Target, a helix-turn-helix protein from Selenomonadales (possibly just one domain of it): MTFGQNLRGIRQAKKFSQTKLFQKTGFPQTTISDWENDKYFPNIIEAQKLARALHVKISTLLKDTFQFPKNEVA

Starting antibody Fv: VH: EVQLVQSGAEVKKPGASVKVSCKASGFTITDSYIHWVRQRPGQGLEWIGWIYAKKGSMMFDPKFQGKARITVDASISTAYLELSRLRSDDTAVYYCSRGLGKYWGQGTLVTVSS VL: AVVMTQTPLSLPVTLGQPASISCKSSQSLDIGNLPTYLNWFQQRPGQSPKRLIYLVSKRDSGVPDRFSGSGSGTDFTLKISRVEAEDLGVYYCWQLLLPRGTFGQGTKLEIK

A model of the two together, with the target as the first chain:
């Protein structure tokens, strides 16, 4: 699962439009769309803002998206 | 055996572009994060960015955004770093790396001088 | 952006004595129960970097057990229990706190 897929899934499960997420975070709708399509990635401060706005822990937002496979790390 | 073999040294003038290659063997290049790192003479390591070609995703340090471009040609198992609008302070050794630093290329010296 | 501050920048040592290198991040590298991507590298003159430690404290294969890594949050340490001549060189910490990596400035380990 990519970061963009996870962000979109959480946003949709919380019944947020991209516009509502923009209103709660200040991130432009085009920026949110770019993140959801994996064109760009937020930094950690931006990710924390997204997590707070969506009422999830940041670890939930990042789950399985920025954990490198063990064969990449070890 | 995992190996990363980089292209040879380059000499460029200010304003030019350079494209450094990093040929991978012993793994599928698109299944790995390929990082680029530079080291200016007498200085420390600077992370440039990464590409994960399987998902078409990439990330750059902000100071390289718009300056650096990272691509992968899977058909020849090769990653590329392209730097544009070169300045003399871009003179450095450029490394590619895989496995969060477990494997490194041998480095490519890029010299930018007038 | 995450800043990694490495101290000391120069570390003169006597062979056979311990050495300790500190790396401090500008914000916590711990994100819930996610792995902490904090690595230590050694670079000898004229060579590519060599990874010694990954995930804060795990030694790569072939790395002598005199090297150890520890830390959490913002404070991380590389220790060499007894410095040998082959250990001379520059040491870097590196972090990958989503999605961007940052190196410390380096610590030059040299004979006193």
């Amino acid at each position: 699962m990519t970061f963009g897929q996870n962000l979109r899934g959480i946003r949709q499960a919380k019944k947020f439009s991209q516009t509502k997420l923009f209103q709660k975070t200040g991130f432009p709708q085009t920026t949110i769309s770019d993140w959801e399509n994996d064109k760009y990635f937020p930094n950690i401060i931006e990710a924390q803002k997204l997590a707070r706005a969506l009422h999830v822990k940041i670890s939930t937002l990042l789950k399985d998206t920025f954990q490198f496979p063990k064969n990449e790390v070890a | 055996e995992v190996q990363l073999v980089q292209s040879g040294a380059e000499v460029k003038k200010p304003g030019a572009s350079v494209k450094v290659s990093c040929k991978a063997s012993g793994f599928t290049i698109t299944d790995s994060y390929i990082h680029w790192v530079r080291q200016r003479p007498g200085q420390g390591l600077e992370w440039i960015g990464w590409i994960y070609a399987k998902k078409g995703s990439m990330m750059f340090d902000p100071k390289f955004q718009g300056k650096a471009r990272i691509t992968v040609d899977a058909s020849i198992s090769t990653a590329y770093l392209e730097l544009s609008r070169l300045r003399s302070d871009d003179t450095a050794v450029y490394y590619c790396s895989r496995g969060l630093g477990k494997y490194w290329g041998q480095g490519t010296l890029v010299t930018v001088s007038s | 952006a995450v800043v990694m501050t490495q101290t000391p920048l120069s570390l003169p040592v006597t062979l056979g004595q311990p050495a300790s290198i500190s790396c401090k991040s500008s914000q916590s590298l711990d994100i819930g129960n996610l792995p902490t991507y904090l690595n230590w590298f050694q670079q000898r003159p004229g060579q590519s970097p060599k990874r010694l430690i990954y995930l804060v404290s795990k030694r790569d294969s072939g790395v002598p057990d005199r090297f150890s890594g520890s830390g959490s949050g913002t404070d991380f340490t590389l220790k060499i229990s007894r410095v040998e001549a082959e250990d001379l060189g520059v040491y870097y910490c590196w972090q990958l706190l989503l999605p961007r990596g940052t190196f410390g400035q380096g610590t030059k380990l040299e004979i006193k």

The site combined a helical surface of the target, including I44 and I58, with the loop around F41 and a C-terminal stretch running through F66, Q67, F68, E72 and V73. The antibody's heavy chain (HC) met E72 through S32, Y33 and R98. Its light chain (LC) supplied much of the hydrophobic contact, while LC Y37 and R51 hydrogen-bonded to the target's backbone. Residues are numbered sequentially along each chain, not by an antibody scheme.

All the structures and binding outcomes here were predicted, and none was measured. Each mutant was made from the current lead and compared with it, beginning with the starting design.

## Mutant 1: HC Y33N

With HC Y33N, computed binding went down. This CDR-H1 tyrosine had rested against the target's F68 and E72, with its backbone hydrogen-bonded to E72. The mutant gave no reliable pose, so its contacts are unknown, but a small, polar asparagine probably could not replace the ring's packing surface.

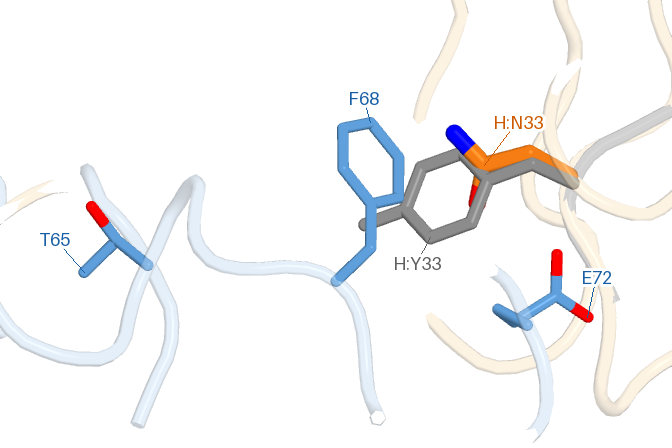
HC Y33N laid onto the earlier design's pose, with the old side chain in gray, the new one in orange and target T65, F68 and E72 in blue. Each close-up shows one of several predicted models, with close polar atoms joined by dashes; the text counts only contacts that most of the models share.

## Mutant 2: HC Y33F

HC Y33F left computed binding about where it was. Phenylalanine preserved both the packing against F68 and E72 and the backbone hydrogen bond, suggesting that the ring mattered more than the hydroxyl. The starting design remained the current lead.

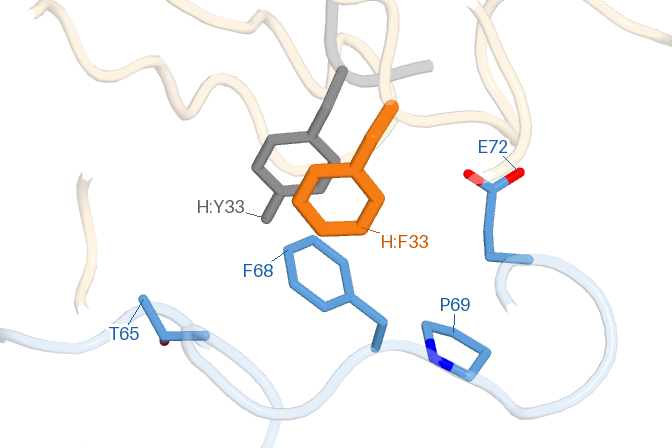
HC Y33F with target T65, F68, P69 and E72.

## Mutant 3: LC L96T

After LC L96T, computed binding was essentially unchanged. Threonine touched the target's F68 just as leucine had, so this CDR-L3 position seemed to tolerate a smaller, more polar side chain. The mutation was not kept.

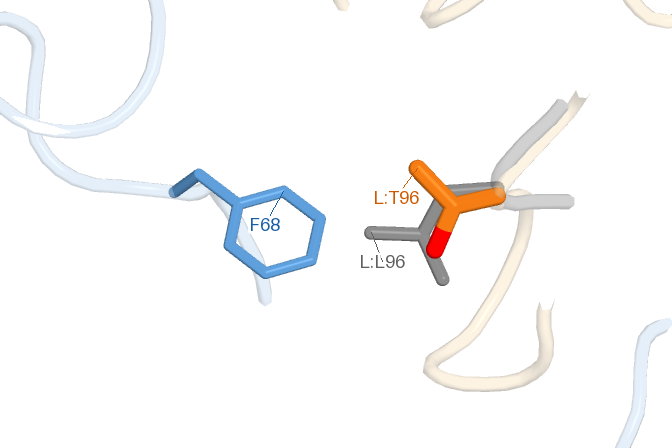
LC L96T beside target F68.

## Mutant 4: HC L100V/LC L98D

The pair HC L100V/LC L98D sent computed binding up, and became the current lead. In CDR-H3, valine retained leucine's contacts with the target's F68 and V73. In CDR-L3, aspartate traded contact with F66 for N43 and I44, and hydrogen-bonded to the I44 backbone. Exposed backbone amides at the start of a helix often suit a short carboxylate.

Elsewhere, HC Y33 gained hydrogen bonds to the backbone of target T65 and Q67, while the salt bridge from HC R98 to E72 disappeared. With both mutations arriving together, neither could take the credit.

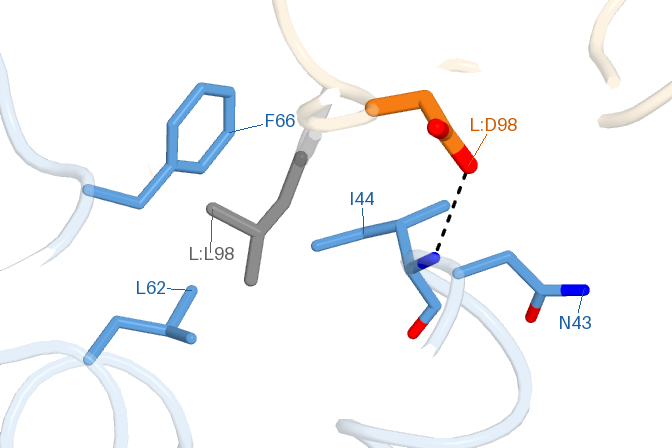
LC L98D among target N43, I44, L62 and F66.

## Mutant 5: LC P99L

LC P99L was next, and computed binding went up. In the current lead, this CDR-L3 proline had touched the target's F41 and F66. Leucine instead lay along F66, Q67 and F68, where its longer hydrophobic side chain plausibly made better use of the aromatic rings. The HC R98 salt bridge returned, and HC Y33 lost its recently gained hydrogen bonds. This mutant took over as the current lead.

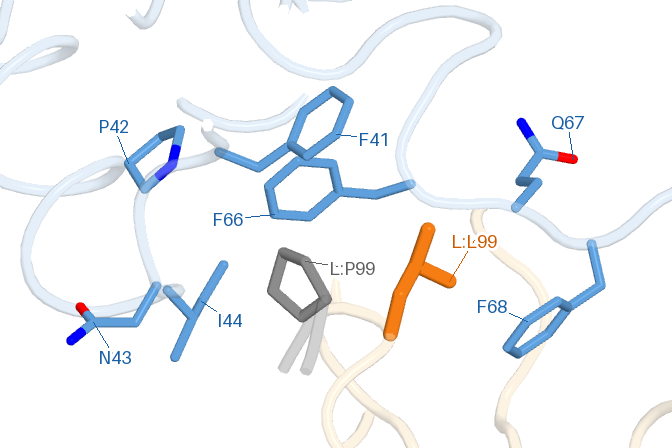
LC P99L with target F41 to I44 and F66 to F68.

## Mutant 6: LC D98E

On making LC D98E, computed binding went down, so aspartate stayed. Glutamate still touched the target's I44 and F66, but lost N43 and the hydrogen bond to the I44 backbone. Across the interface, HC S32 and R98 also let go of E72. Since the charge was the same, the extra methylene probably spoiled the fit.

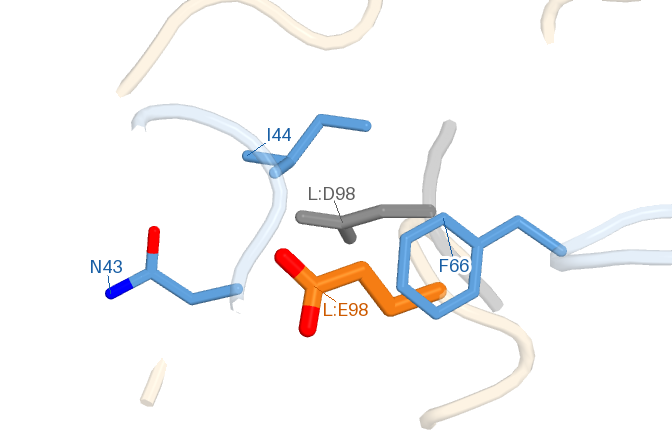
LC D98E near target N43, I44 and F66.

## Mutant 7: LC Q27F

With LC Q27F, computed binding went up sharply. The CDR-L1 glutamine had only grazed the target's I44 and I45, whereas phenylalanine settled against both and reached Q48. A broad nonpolar ring probably covered these helical isoleucines far better than a polar amide could. Nearby, LC I31 exchanged its contact with I44 for one with S59. The mutant became the current lead.

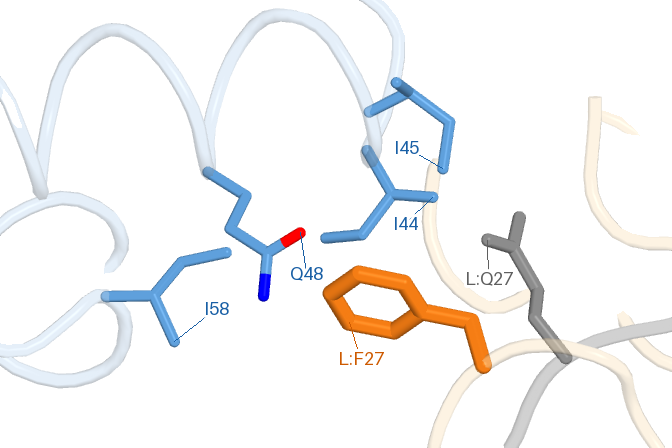
LC Q27F with target I44, I45, Q48 and I58.

## Mutant 8: LC D98L

LC D98L restored the original leucine, and computed binding went up. The hydrogen bond to the target's I44 backbone was gone, but leucine kept N43, I44 and F66 and added L62. Meanwhile HC G99 and K102 formed hydrogen bonds to E72 and A74, respectively, while the HC R98 salt bridge and the contact between LC F27 and I45 were lost.

With LC F27 and L99 now present, this largely hydrophobic patch apparently gained more from nonpolar packing than from aspartate's hydrogen bond. Leucine was carried forward in the current lead.

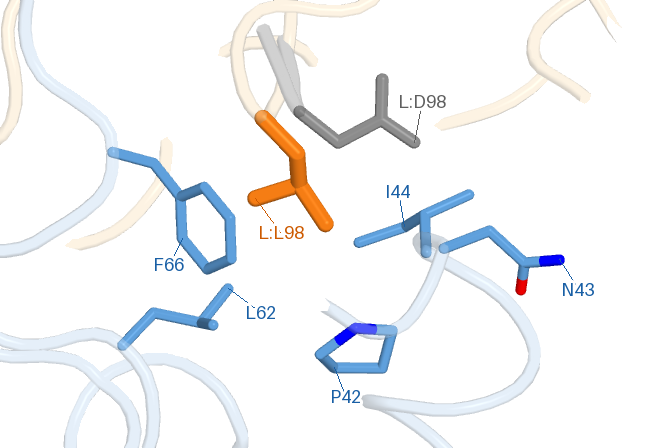
LC D98L surrounded by target P42, N43, I44, L62 and F66.

## Mutant 9: LC Y37L

For LC Y37L, computed binding went down, and the mutation was dropped. This CDR-L1 tyrosine had lain against the target's Q67, F68 and V73 while hydrogen-bonding to the F68 backbone. Leucine kept the F68 and V73 packing, but missed Q67 and had no hydroxyl to offer. Those losses likely explain the decline, which came despite the return of the HC R98 salt bridge.

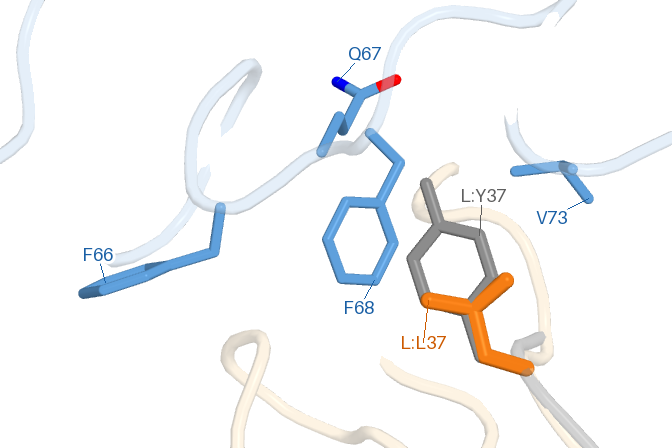
LC Y37L with target F66, Q67, F68 and V73.

## Mutant 10: HC S32G

HC S32G made little difference to computed binding. Removing the CDR-H1 serine's side chain cost its hydrogen bond to the target's E72, which glycine hardly touched. HC R98 regained its salt bridge to the same glutamate, perhaps compensating. The current lead kept its serine.

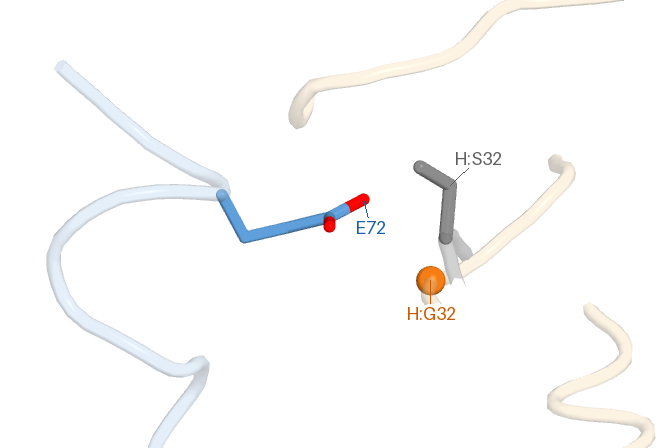
HC S32G next to target E72.

## Mutant 11: HC V100L/LC Y37F

When HC V100L/LC Y37F was tried, computed binding went down. Leucine added the target's V73 to valine's contact with F68. Phenylalanine preserved the tyrosine's packing but could not hydrogen-bond to the F68 backbone. The missing hydroxyl is a plausible cause, consistent with LC Y37L, though the pairing left the blame uncertain. Neither mutation was retained.

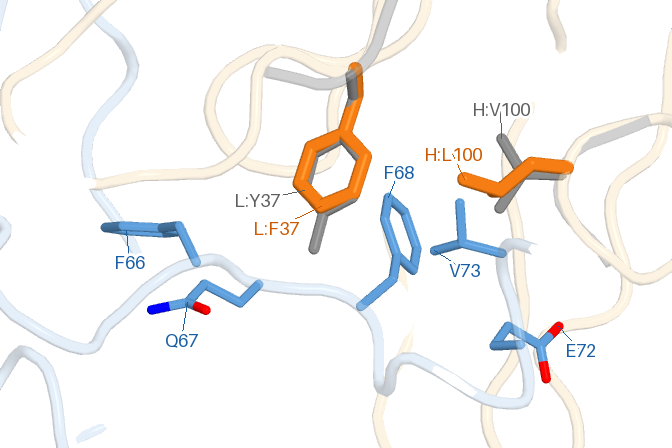
HC V100L/LC Y37F with target F66, Q67, F68, E72 and V73.

## Mutant 12: LC F27M/Y37L

Under LC F27M/Y37L, computed binding went down steeply, and the pair was discarded. Leucine again gave up the target's Q67 and the hydrogen bond to the F68 backbone. Methionine touched I44 and I45 where phenylalanine had covered I44 and Q48, and HC G99 lost its bond to E72. The fall exceeded that of LC Y37L alone, suggesting that a flexible methionine was a poor substitute for the ring.

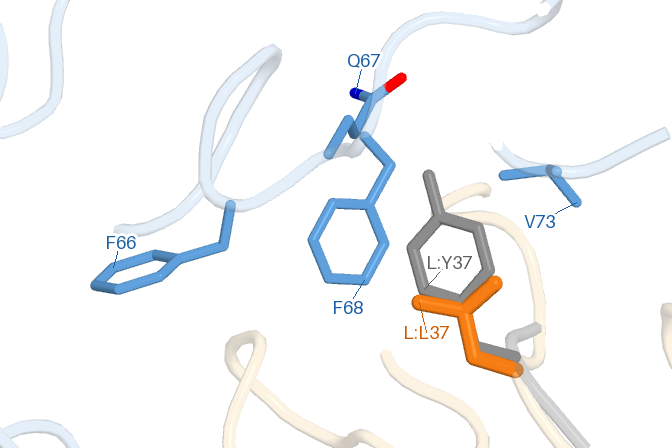
The LC Y37L mutation of this pair, with target F66, Q67, F68 and V73.

## Mutant 13: HC D31E

With HC D31E, computed binding held steady. Both acidic side chains sat at the edge of the interface in CDR-H1, scarcely reaching the target's E72, so the added length had little to act on. The current lead was unchanged.

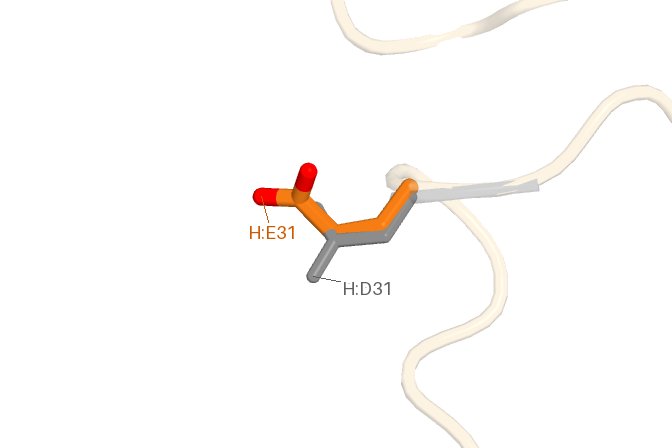
HC D31E, with no target residue close enough to be drawn.

## Mutant 14: HC S32R

HC S32R produced no clear shift in computed binding and was not adopted. Arginine replaced serine's hydrogen bond with a salt bridge to the target's E72, and also bonded to the N71 backbone. However, HC G99 lost its hydrogen bond to E72, and LC L55 lost V73 as HC V100 gained it. The exchanges may simply have cancelled out.

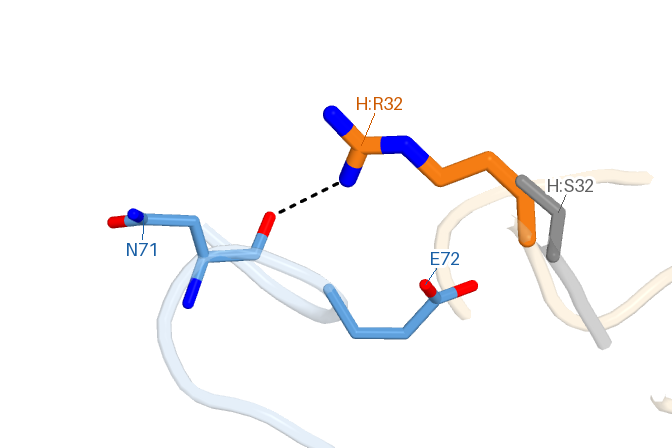
HC S32R with target N71 and E72.

## Mutant 15: HC D31E/LC L98F

The combination HC D31E/LC L98F took computed binding down, so the current lead stood. Glutamate remained peripheral, and had been neutral alone, which pointed to the phenylalanine. Its ring kept leucine's contacts and added the target's A47, but LC F27 lost Q48 and LC I31 lost S59 and L62. The extra bulk seems to have disturbed the neighboring CDR-L1 packing.

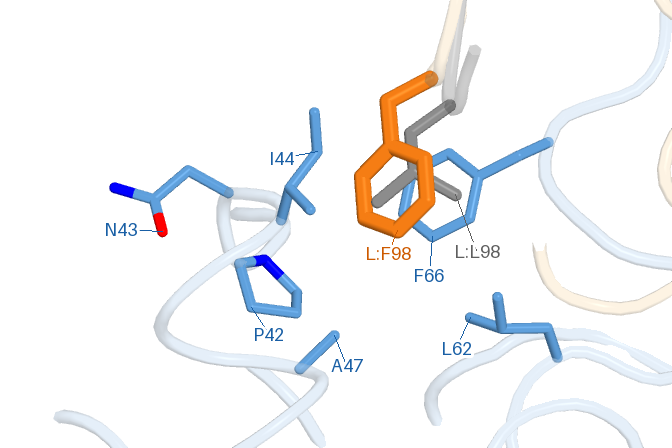
LC L98F among target P42, N43, I44, A47, L62 and F66.

## Mutant 16: HC Y33H

After HC Y33H, computed binding stayed roughly level. Histidine kept tyrosine's packing on the target's F68, P69 and E72 and its backbone hydrogen bond, and added a side-chain bond to E72. Against that, HC G99 lost its bond to E72 and HC K102 lost A74. The mutation was not kept, but it supported the idea that this position mainly needed an aromatic ring.

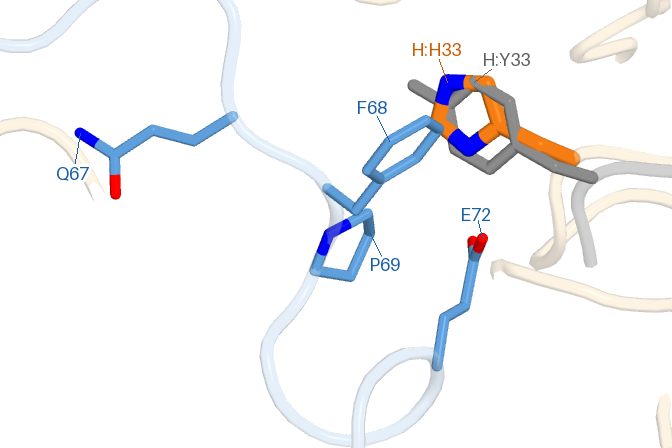
HC Y33H with target Q67, F68, P69 and E72.

## Mutant 17: LC Y54F

LC Y54F had no appreciable effect on computed binding. Either ring at this framework position rested on the target's V73 and A74, and the hydroxyl had made no hydrogen bond to the target, which probably explains the tolerance. Tyrosine stayed in the current lead.

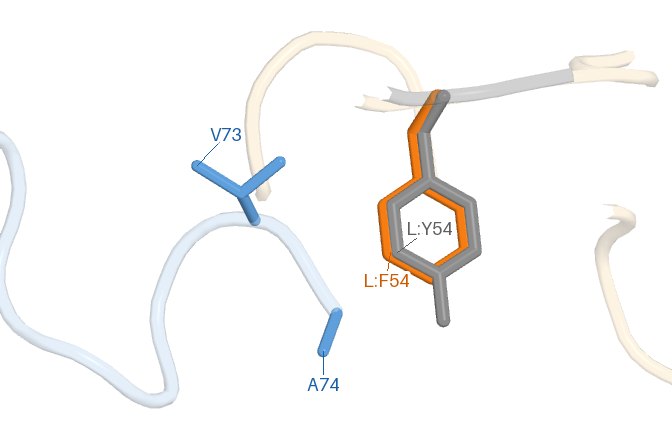
LC Y54F against target V73 and A74.

## Mutant 18: LC L99F/R100E

With LC L99F/R100E in CDR-L3, computed binding went down. Phenylalanine touched the target's F66, Q67 and F68, as leucine had. Arginine had hydrogen-bonded to the backbone of F41 and P42 and leaned on N43, but glutamate, unable to donate to backbone carbonyls, only brushed N43. New contacts from HC W50 and M58 to the target's K39 to F41 stretch did not rescue the pair. Losing arginine is the likelier cause, although neither mutation was tried alone.

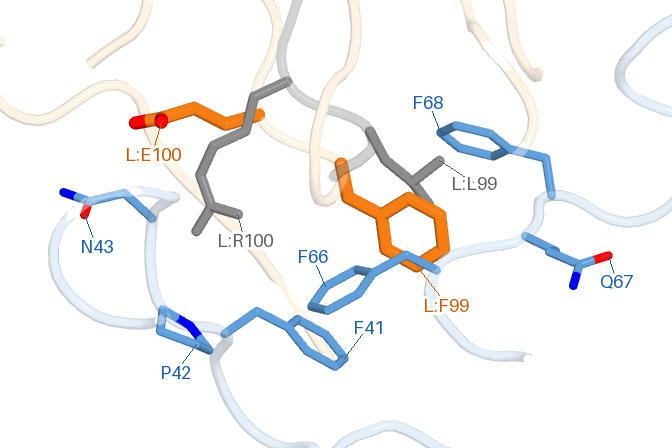
LC L99F/R100E with target F41 to N43 and F66 to F68.

## The final design and what this target wants

The best design overall was mutant 8, which differed from the start by HC L100V and LC Q27F/P99L. Its computed binding was far above the starting design's, and its interface was predicted with confidence.

Final sequence: VH: EVQLVQSGAEVKKPGASVKVSCKASGFTITDSYIHWVRQRPGQGLEWIGWIYAKKGSMMFDPKFQGKARITVDASISTAYLELSRLRSDDTAVYYCSRGVGKYWGQGTLVTVSS VL: AVVMTQTPLSLPVTLGQPASISCKSSFSLDIGNLPTYLNWFQQRPGQSPKRLIYLVSKRDSGVPDRFSGSGSGTDFTLKISRVEAEDLGVYYCWQLLLLRGTFGQGTKLEIK

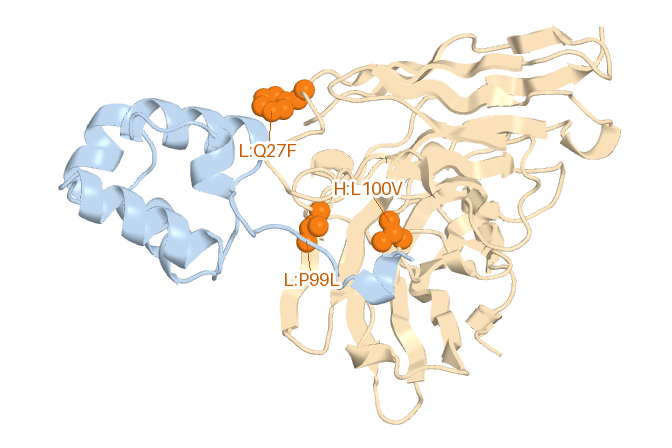
The whole final complex, with the target in pale blue, the binder in pale orange and side chains that differ from the start as orange spheres.

The predictions favor hydrophobic coverage of two neighboring parts of the target. Around I44, Q48 and L62, they favor phenylalanine at LC 27 and leucine at LC 98. Along F66 to F68, they favor leucine at LC 99 and an aromatic ring at HC 33, where tyrosine, phenylalanine and histidine all served.

The polar groups that appear most worth keeping are those that reach the target's backbone: the LC Y37 hydroxyl at F68 and, less certainly, LC R100 at F41 and P42. Extra bonds to the E72 side chain brought no consistent predicted gain, and HC 31, HC 32, LC 54 and LC 96 all tolerated the substitutions tried.

The predictions argue against asparagine at HC 33, against giving up the ring at LC 27 or the tyrosine at LC 37, and against side chains longer than leucine at LC 98, where both glutamate and phenylalanine were accompanied by lost contacts elsewhere.